# Tuning a minibinder against a Bacillus wiedmannii S-Ena appendage

The starting design was a 93-residue minibinder modelled against the S-Ena type endospore appendage of Bacillus wiedmannii.

Target: MCNSESYLNNCCPESEIIQEEFCGHFNYNVIPEGFYVIFAVAVADTSYISGTFEIFNSDSSVGNATVEILGIPNTNMIVQPGVSGTRTVTRPTAFTIRVPPNTSGTYCITLYKRISA

Starting binder: SKGGVLYVLHPGEEELPEQDFTKEEKEKAIKAARKGMEIFLDRNPDIFSEEKKKKFLKEFDEGLEKMKKKTVVNVEILGRPYTIELPRLKRKN

A model of the two together, with the target as the first chain:
Amino acid sequence: MCNSESYLNNCCPESEIIQEEFCGHFNYNVIPEGFYVIFAVAVADTSYISGTFEIFNSDSSVGNATVEILGIPNTNMIVQPGVSGTRTVTRPTAFTIRVPPNTSGTYCITLYKRISA
Amino acid sequence: SKGGVLYVLHPGEEELPEQDFTKEEKEKAIKAARKGMEIFLDRNPDIFSEEKKKKFLKEFDEGLEKMKKKTVVNVEILGRPYTIELPRLKRKN
């Protein structure tokens, strides 16, 4: 039995939250500095509730990875060689990484999306 | 709408595996990538003047046109090589 008045764990929710994940790497050795655009809003779609954005900059890298995450709030971070950075943002719309030459590492994005039945 | 569409702009040329997209999925992904890049450029005016933004988008669009047949393409934008990729998201639950 499902209705809007039920709070007895006998509910049929109208929506679900699913998790989506994408991991990759960056490896840049060309001059000048480059950037990766990893994720941006795909459509006029407001179903992305939050996202967790992780980056690891290899300890063998020459330079820092500069990360920009757009959402609430807009977030920037600088990740030094050998360091990991993680940020969680509400309503994420973009994730980008800028790196100087000879800088490598990995990243993962975990997105939480509401879908309607 | 359901499902997000991911794209990755890689600086440089990379050899990445093709992914199996239907024509409809690819068209949606290309449209989403174009909009996403426009937003990215608009939110970084310190790096991208209006002139650079217009040229970037024009050259990015040339790459997207090639993506009608592939899910990974090489393109030159503002004199630098890039690879555009349309990867699939992994869904949990």

The binder's first strand lay along the target strand carrying F35 and V37, with binder F40, F48 and F56 gathered around target F35. Its third strand reached target F22, and its tail paired backbones with target Q19 and E21.

All structures and binding outcomes here were computed, and none was measured. Each step tested one binder mutation against the parent, the best design up to then.

## The first helix and the following loop

The first step, F40Y, was predicted to destabilize the complex severely. The phenylalanine had rested against target F35, V37 and T96, whereas the tyrosine variant could not be placed reliably. This arrangement may have had no room or partner for a hydroxyl.

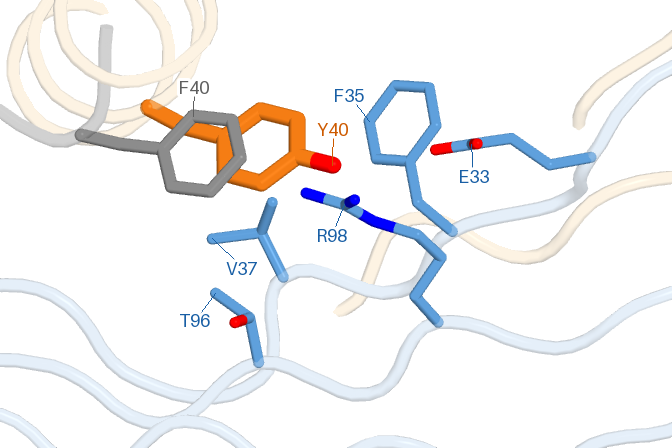
F40Y near target F35, V37 and T96, with the old side chain gray, the new one orange and target residues blue. These views use one predicted model apiece and draw its polar contacts as dashes; the text goes by what most predictions agree on, which may be fewer bonds.

I47W also underperformed badly in silico. The loop isoleucine had leaned on target R98, and with tryptophan no dependable binding mode emerged. The large indole was possibly too bulky here.

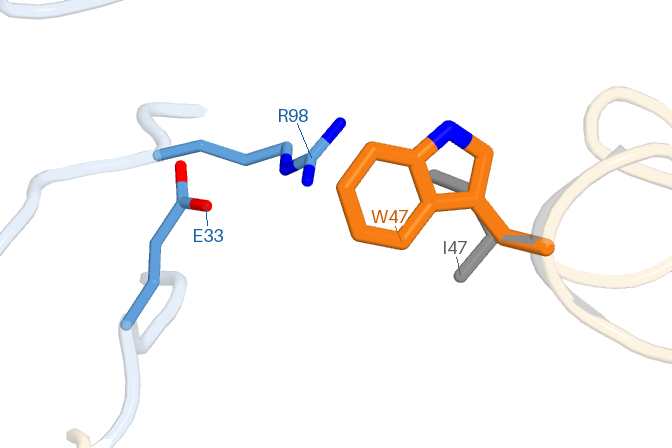
I47W laid onto the parent's pose, with target E33 and R98.

With G36Q, computed binding went down sharply. The glycine had no consistent target contact, and the variant's position was uncertain. Contacts gave no explanation, though a helix can need glycine simply to sit close to its neighbors.

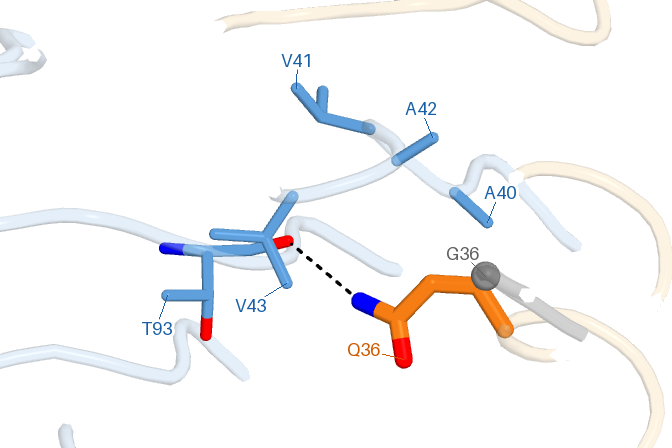
G36Q with target A40, V41, A42, V43 and T93.

## The strands and chain ends

P87V was computed to be favorable and became the parent. Valine touched target F22 just as proline had, but the binder shifted: its G4 backbone hydrogen-bonded to target E20, its K28 formed a salt bridge with target D45, and its L89 met target E21. Valine suits a strand better than proline, which lacks a backbone NH, so the gain may have come through the backbone.

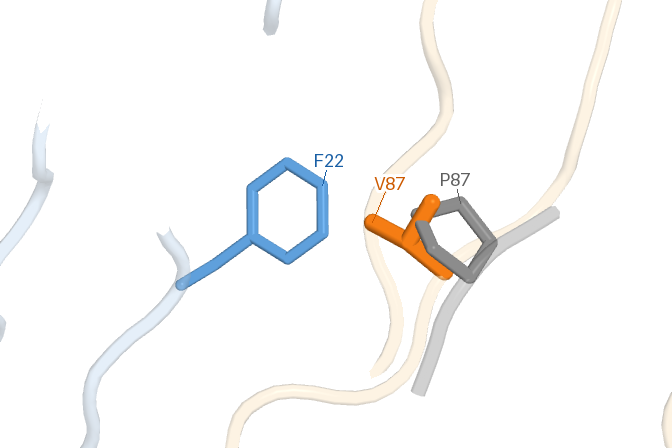
P87V beside target F22.

G4I was expected to be a weaker binder. Isoleucine traded the backbone hydrogen bond with target E20 for packing against target E20 and Y48. New contacts elsewhere, including binder N44 with target E68, did not make up the difference.

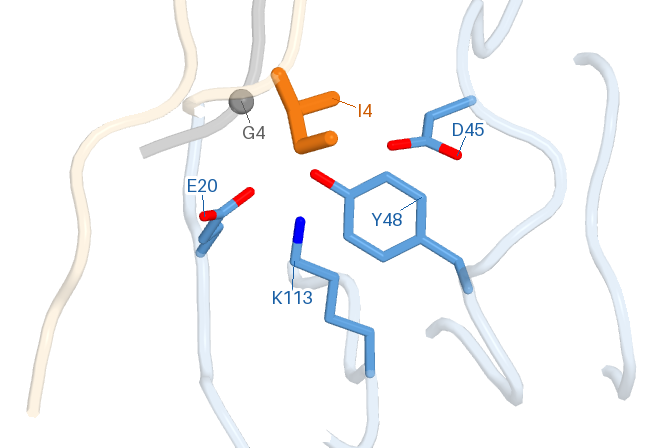
G4I with target E20, D45, Y48 and K113.

Next came G4P, which likewise underperformed in silico. Proline made the same trade, and binder K28 lost its salt bridge to target D45. This loop seemed to need glycine's small size or flexibility.

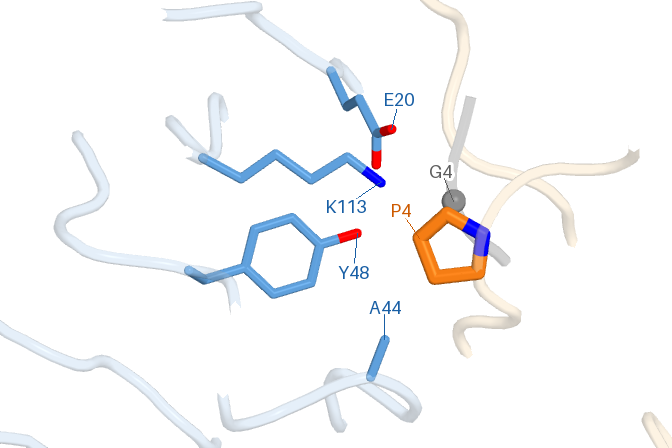
G4P with target E20, A44, Y48 and K113.

N93D left computed binding about level, and the parent was kept. Asparagine had hydrogen-bonded to the backbone of target I17 and Q19 and touched I18, while aspartate made no lasting contact. Those terminal interactions apparently counted for little.

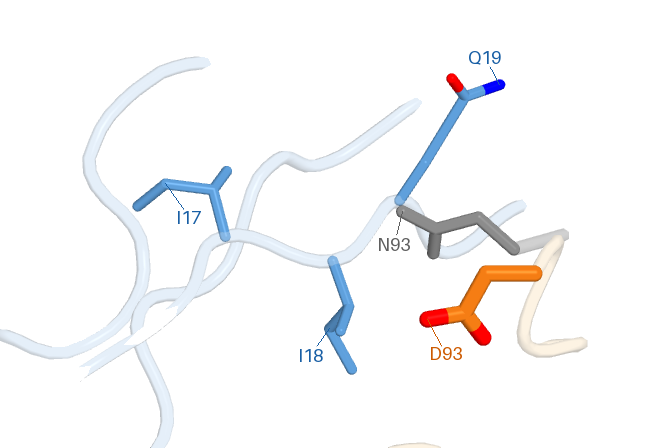
N93D alongside target I17, I18 and Q19.

L9R was predicted to be strongly destabilizing. Leucine had only grazed target V37, arginine found no stable partner, and binder G4 lost its bond to target E20 as a few contacts appeared elsewhere. A long, charged side chain probably fitted poorly beside these hydrophobic target residues.

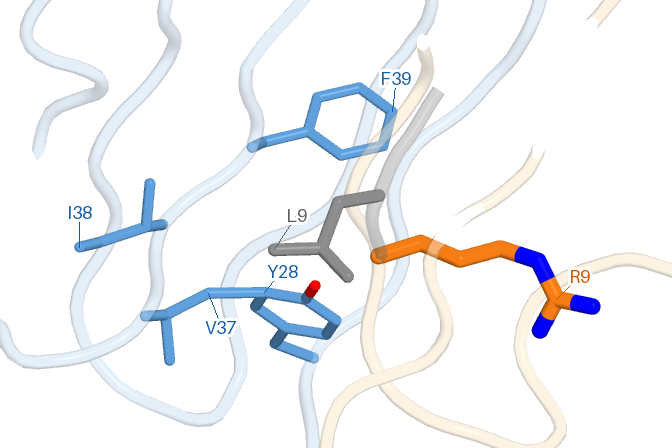
L9R with target Y28, V37, I38 and F39.

## The rim of the interface

Computed binding went up with I39E, which joined P87V in the parent. Isoleucine had scarcely reached target L70, whereas glutamate packed against it. Binder Y7 also gained target A42, although the bridge from binder K28 to target D45 disappeared. Glutamate may have offered its methylenes to the leucine while leaving its charge exposed.

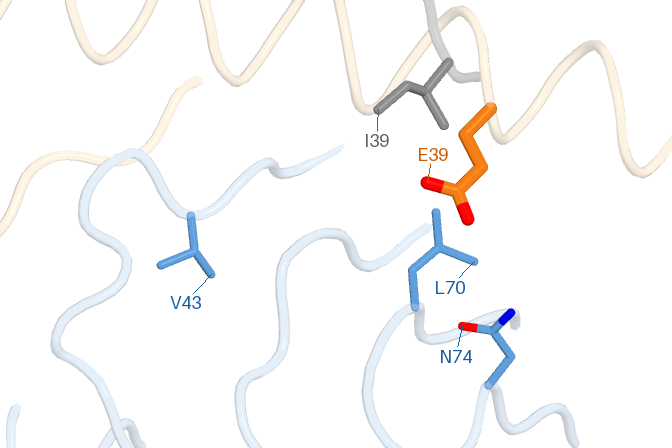
I39E with target V43, L70 and N74.

G4K was expected to be a much weaker binder. It kept the backbone bond to target E20, swapped the one to Y48 for packing, and added a salt bridge with target D45. However, the binder moved, its L6 leaving target F22 and V41 and its Y7 leaving A42. As with isoleucine and proline, new side-chain contacts did not appear to repay the loss of glycine.

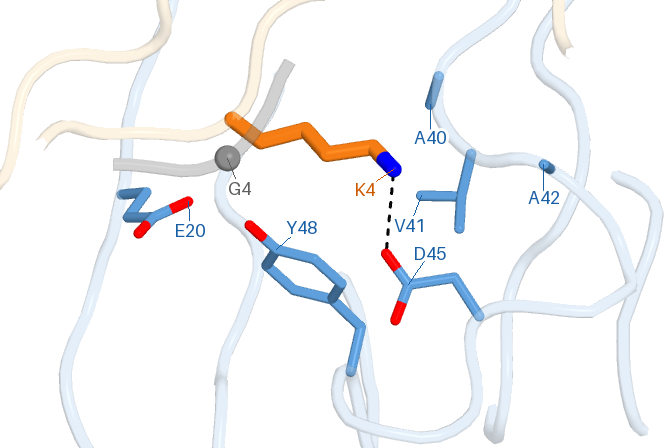
G4K with target E20, D45 and Y48 among the residues drawn.

R43I was computed to be roughly neutral and was not retained. Arginine had lain against target E68, L70 and N74, forming a salt bridge with E68, while isoleucine only brushed them. Such bridges can be worth little when they compete with water.

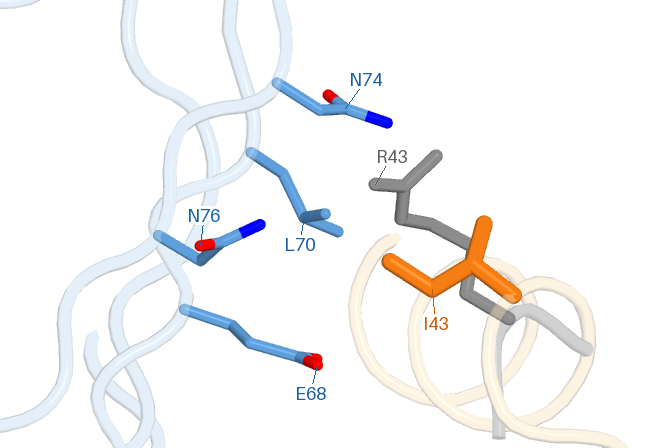
R43I with target E68, L70, N74 and N76.

R80K performed much like the parent in silico, so arginine stayed. Lysine touched target I31 in place of P32 and Y36, while binder Y7 lost target A42 and binder N93 lost its packing on target Q19. Either long, basic side chain seemed acceptable.

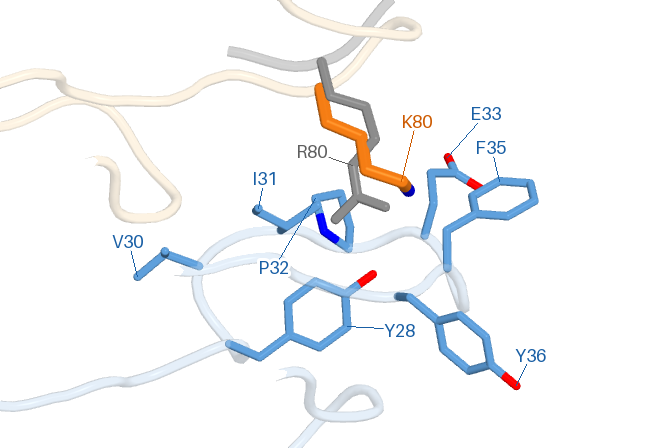
R80K with target I31, P32 and Y36 among the residues drawn.

K92S made no clear predicted difference and was also set aside. Serine gave up lysine's salt bridge to target E21, but kept the backbone pairing with target Q19 and added hydrogen bonds to that residue. Contacts elsewhere were both gained and lost. The backbone pairing plausibly mattered more than the charge.

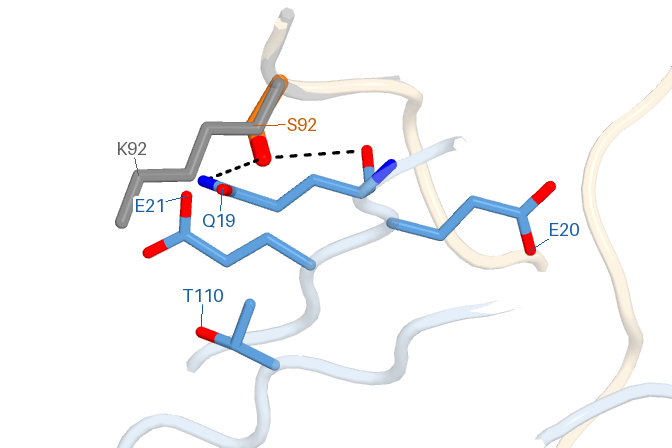
K92S with target Q19, E20, E21 and T110.

## Across the target's hydrophobic face

The reversion V87P was computed to be highly unfavorable. Valine had sat against target F22, and restoring proline left no trustworthy placement. This supported the idea that the third strand needed a regular backbone, with E39 present as well.

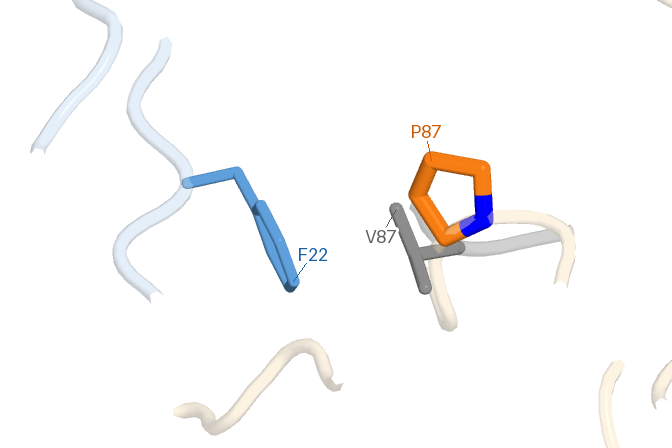
V87P laid onto the parent's pose, beside target F22.

A32Y lowered computed binding. Alanine had nestled against target A44, but tyrosine merely skimmed target A40 and D45. The binder shifted, losing its G4 bond to target Y48 and its L6 contacts with target F22 and V41. The ring probably pushed apart a close approach.

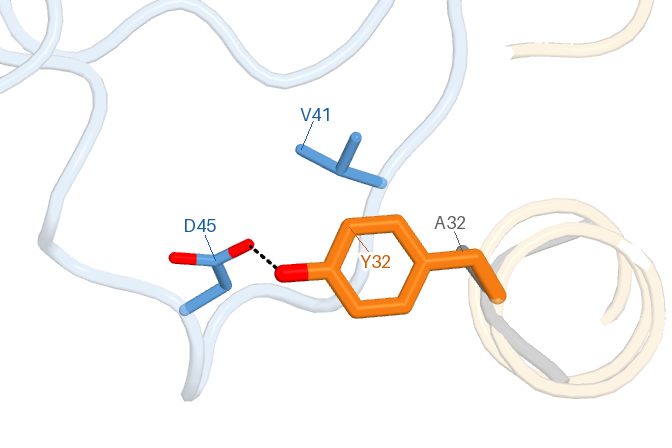
A32Y with the old binder laid onto the new pose, showing target V41 and D45.

L9H underperformed by a wide margin in silico. In this parent, leucine's backbone had paired with target F39 and A40, and the histidine variant had no reliable pose. Together with L9R, this suggested a need for a nonpolar side chain, even where the visible contacts ran through the backbone.

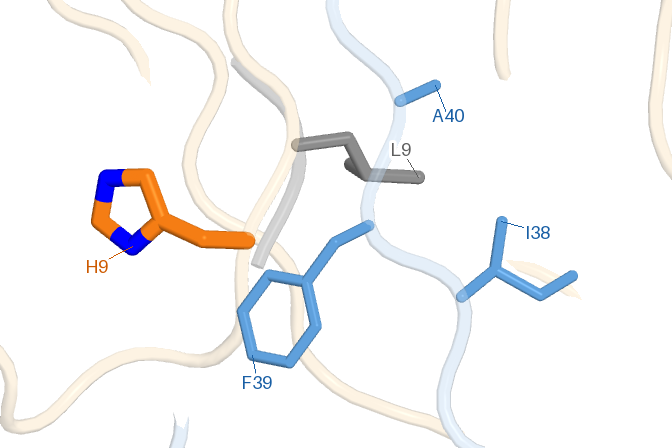
L9H with target I38, F39 and A40.

L89F was predicted to destabilize the complex. Like leucine, phenylalanine touched target E20, E21 and F22, and it exchanged Y48 for F39, I109 and L111. Yet the binder moved, pulling its L6 off target F22 and V41 and its Y7 off A42. A wider local contact may have come at the first strand's expense.

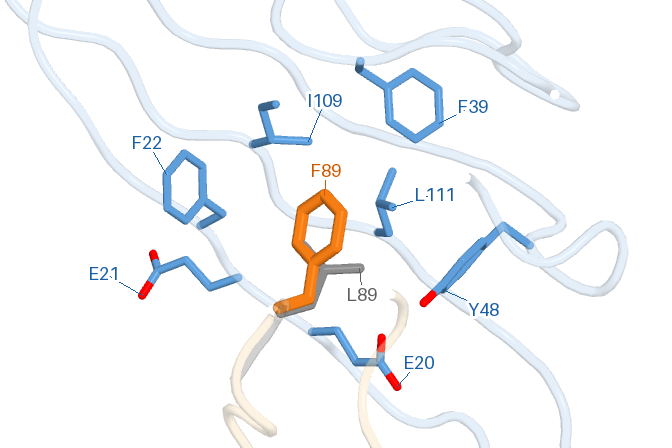
L89F with target F22, F39, I109 and L111 among the residues drawn.

F40Y, tried on the parent carrying V87 and E39, outperformed it in silico and was kept. Phenylalanine had touched target V37 and T96. Tyrosine packed against target F35, E68, L70, A94 and T96 and hydrogen-bonded to E68 and T96, so its hydroxyl now had partners. The binder resettled, its L6 moving from target F22 and V41 to F39, its V8 meeting I38 and its L9 pairing with V37, while its G4 lost the bond to Y48. The contrast with the first step presumably arose from P87V, I39E or both, and the steps did not separate them.

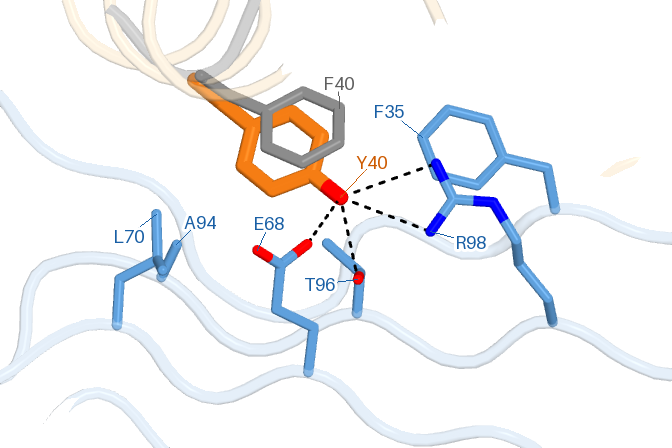
F40Y with the old binder laid onto the new pose, showing target F35, E68, L70, A94, T96 and R98.

## What this target wants

The best design combined I39E, F40Y and P87V. It was expected to be a far stronger binder than the start, and its interface was confidently modelled.

Final binder: SKGGVLYVLHPGEEELPEQDFTKEEKEKAIKAARKGMEEYLDRNPDIFSEEKKKKFLKEFDEGLEKMKKKTVVNVEILGRPYTIELVRLKRKN

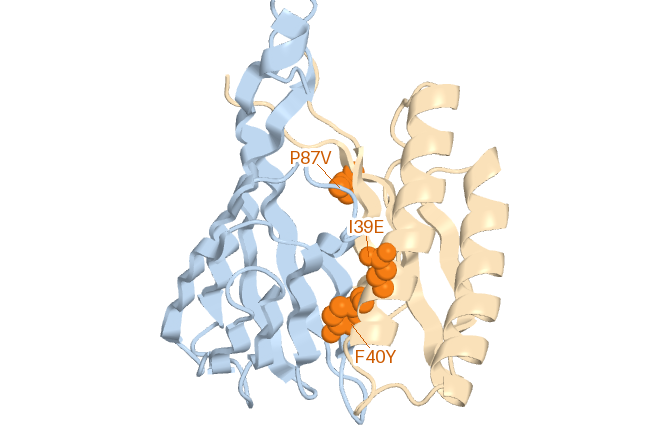
The final complex, with the target pale blue, the binder pale orange and side chains that differ from the start as orange spheres.

The predictions favored nonpolar cover for two target patches. Binder P11, Y40, F48 and F56 surrounded target F35, with binder L9 on nearby V37, while binder V8, V87 and L89 covered target F22. Backbone pairing with target V37, Q19 and E21 completed the framework.

The preferred binder side chains were leucine at 9 and 89, strand-friendly valine at 87, and glutamate at 39 beside target V43 and L70. Tyrosine at 40, bonding to target E68 and T96, was favored only with V87 and E39 in place. Binder positions 43, 80, 92 and 93 each tolerated the substitution tried.

The models argued against replacing binder G4 or G36, putting large rings at 32, 47 or 89, placing polar side chains at 9, or keeping proline at 87. Extra contacts at one residue did not help predicted binding when they pulled the first strand away from the target.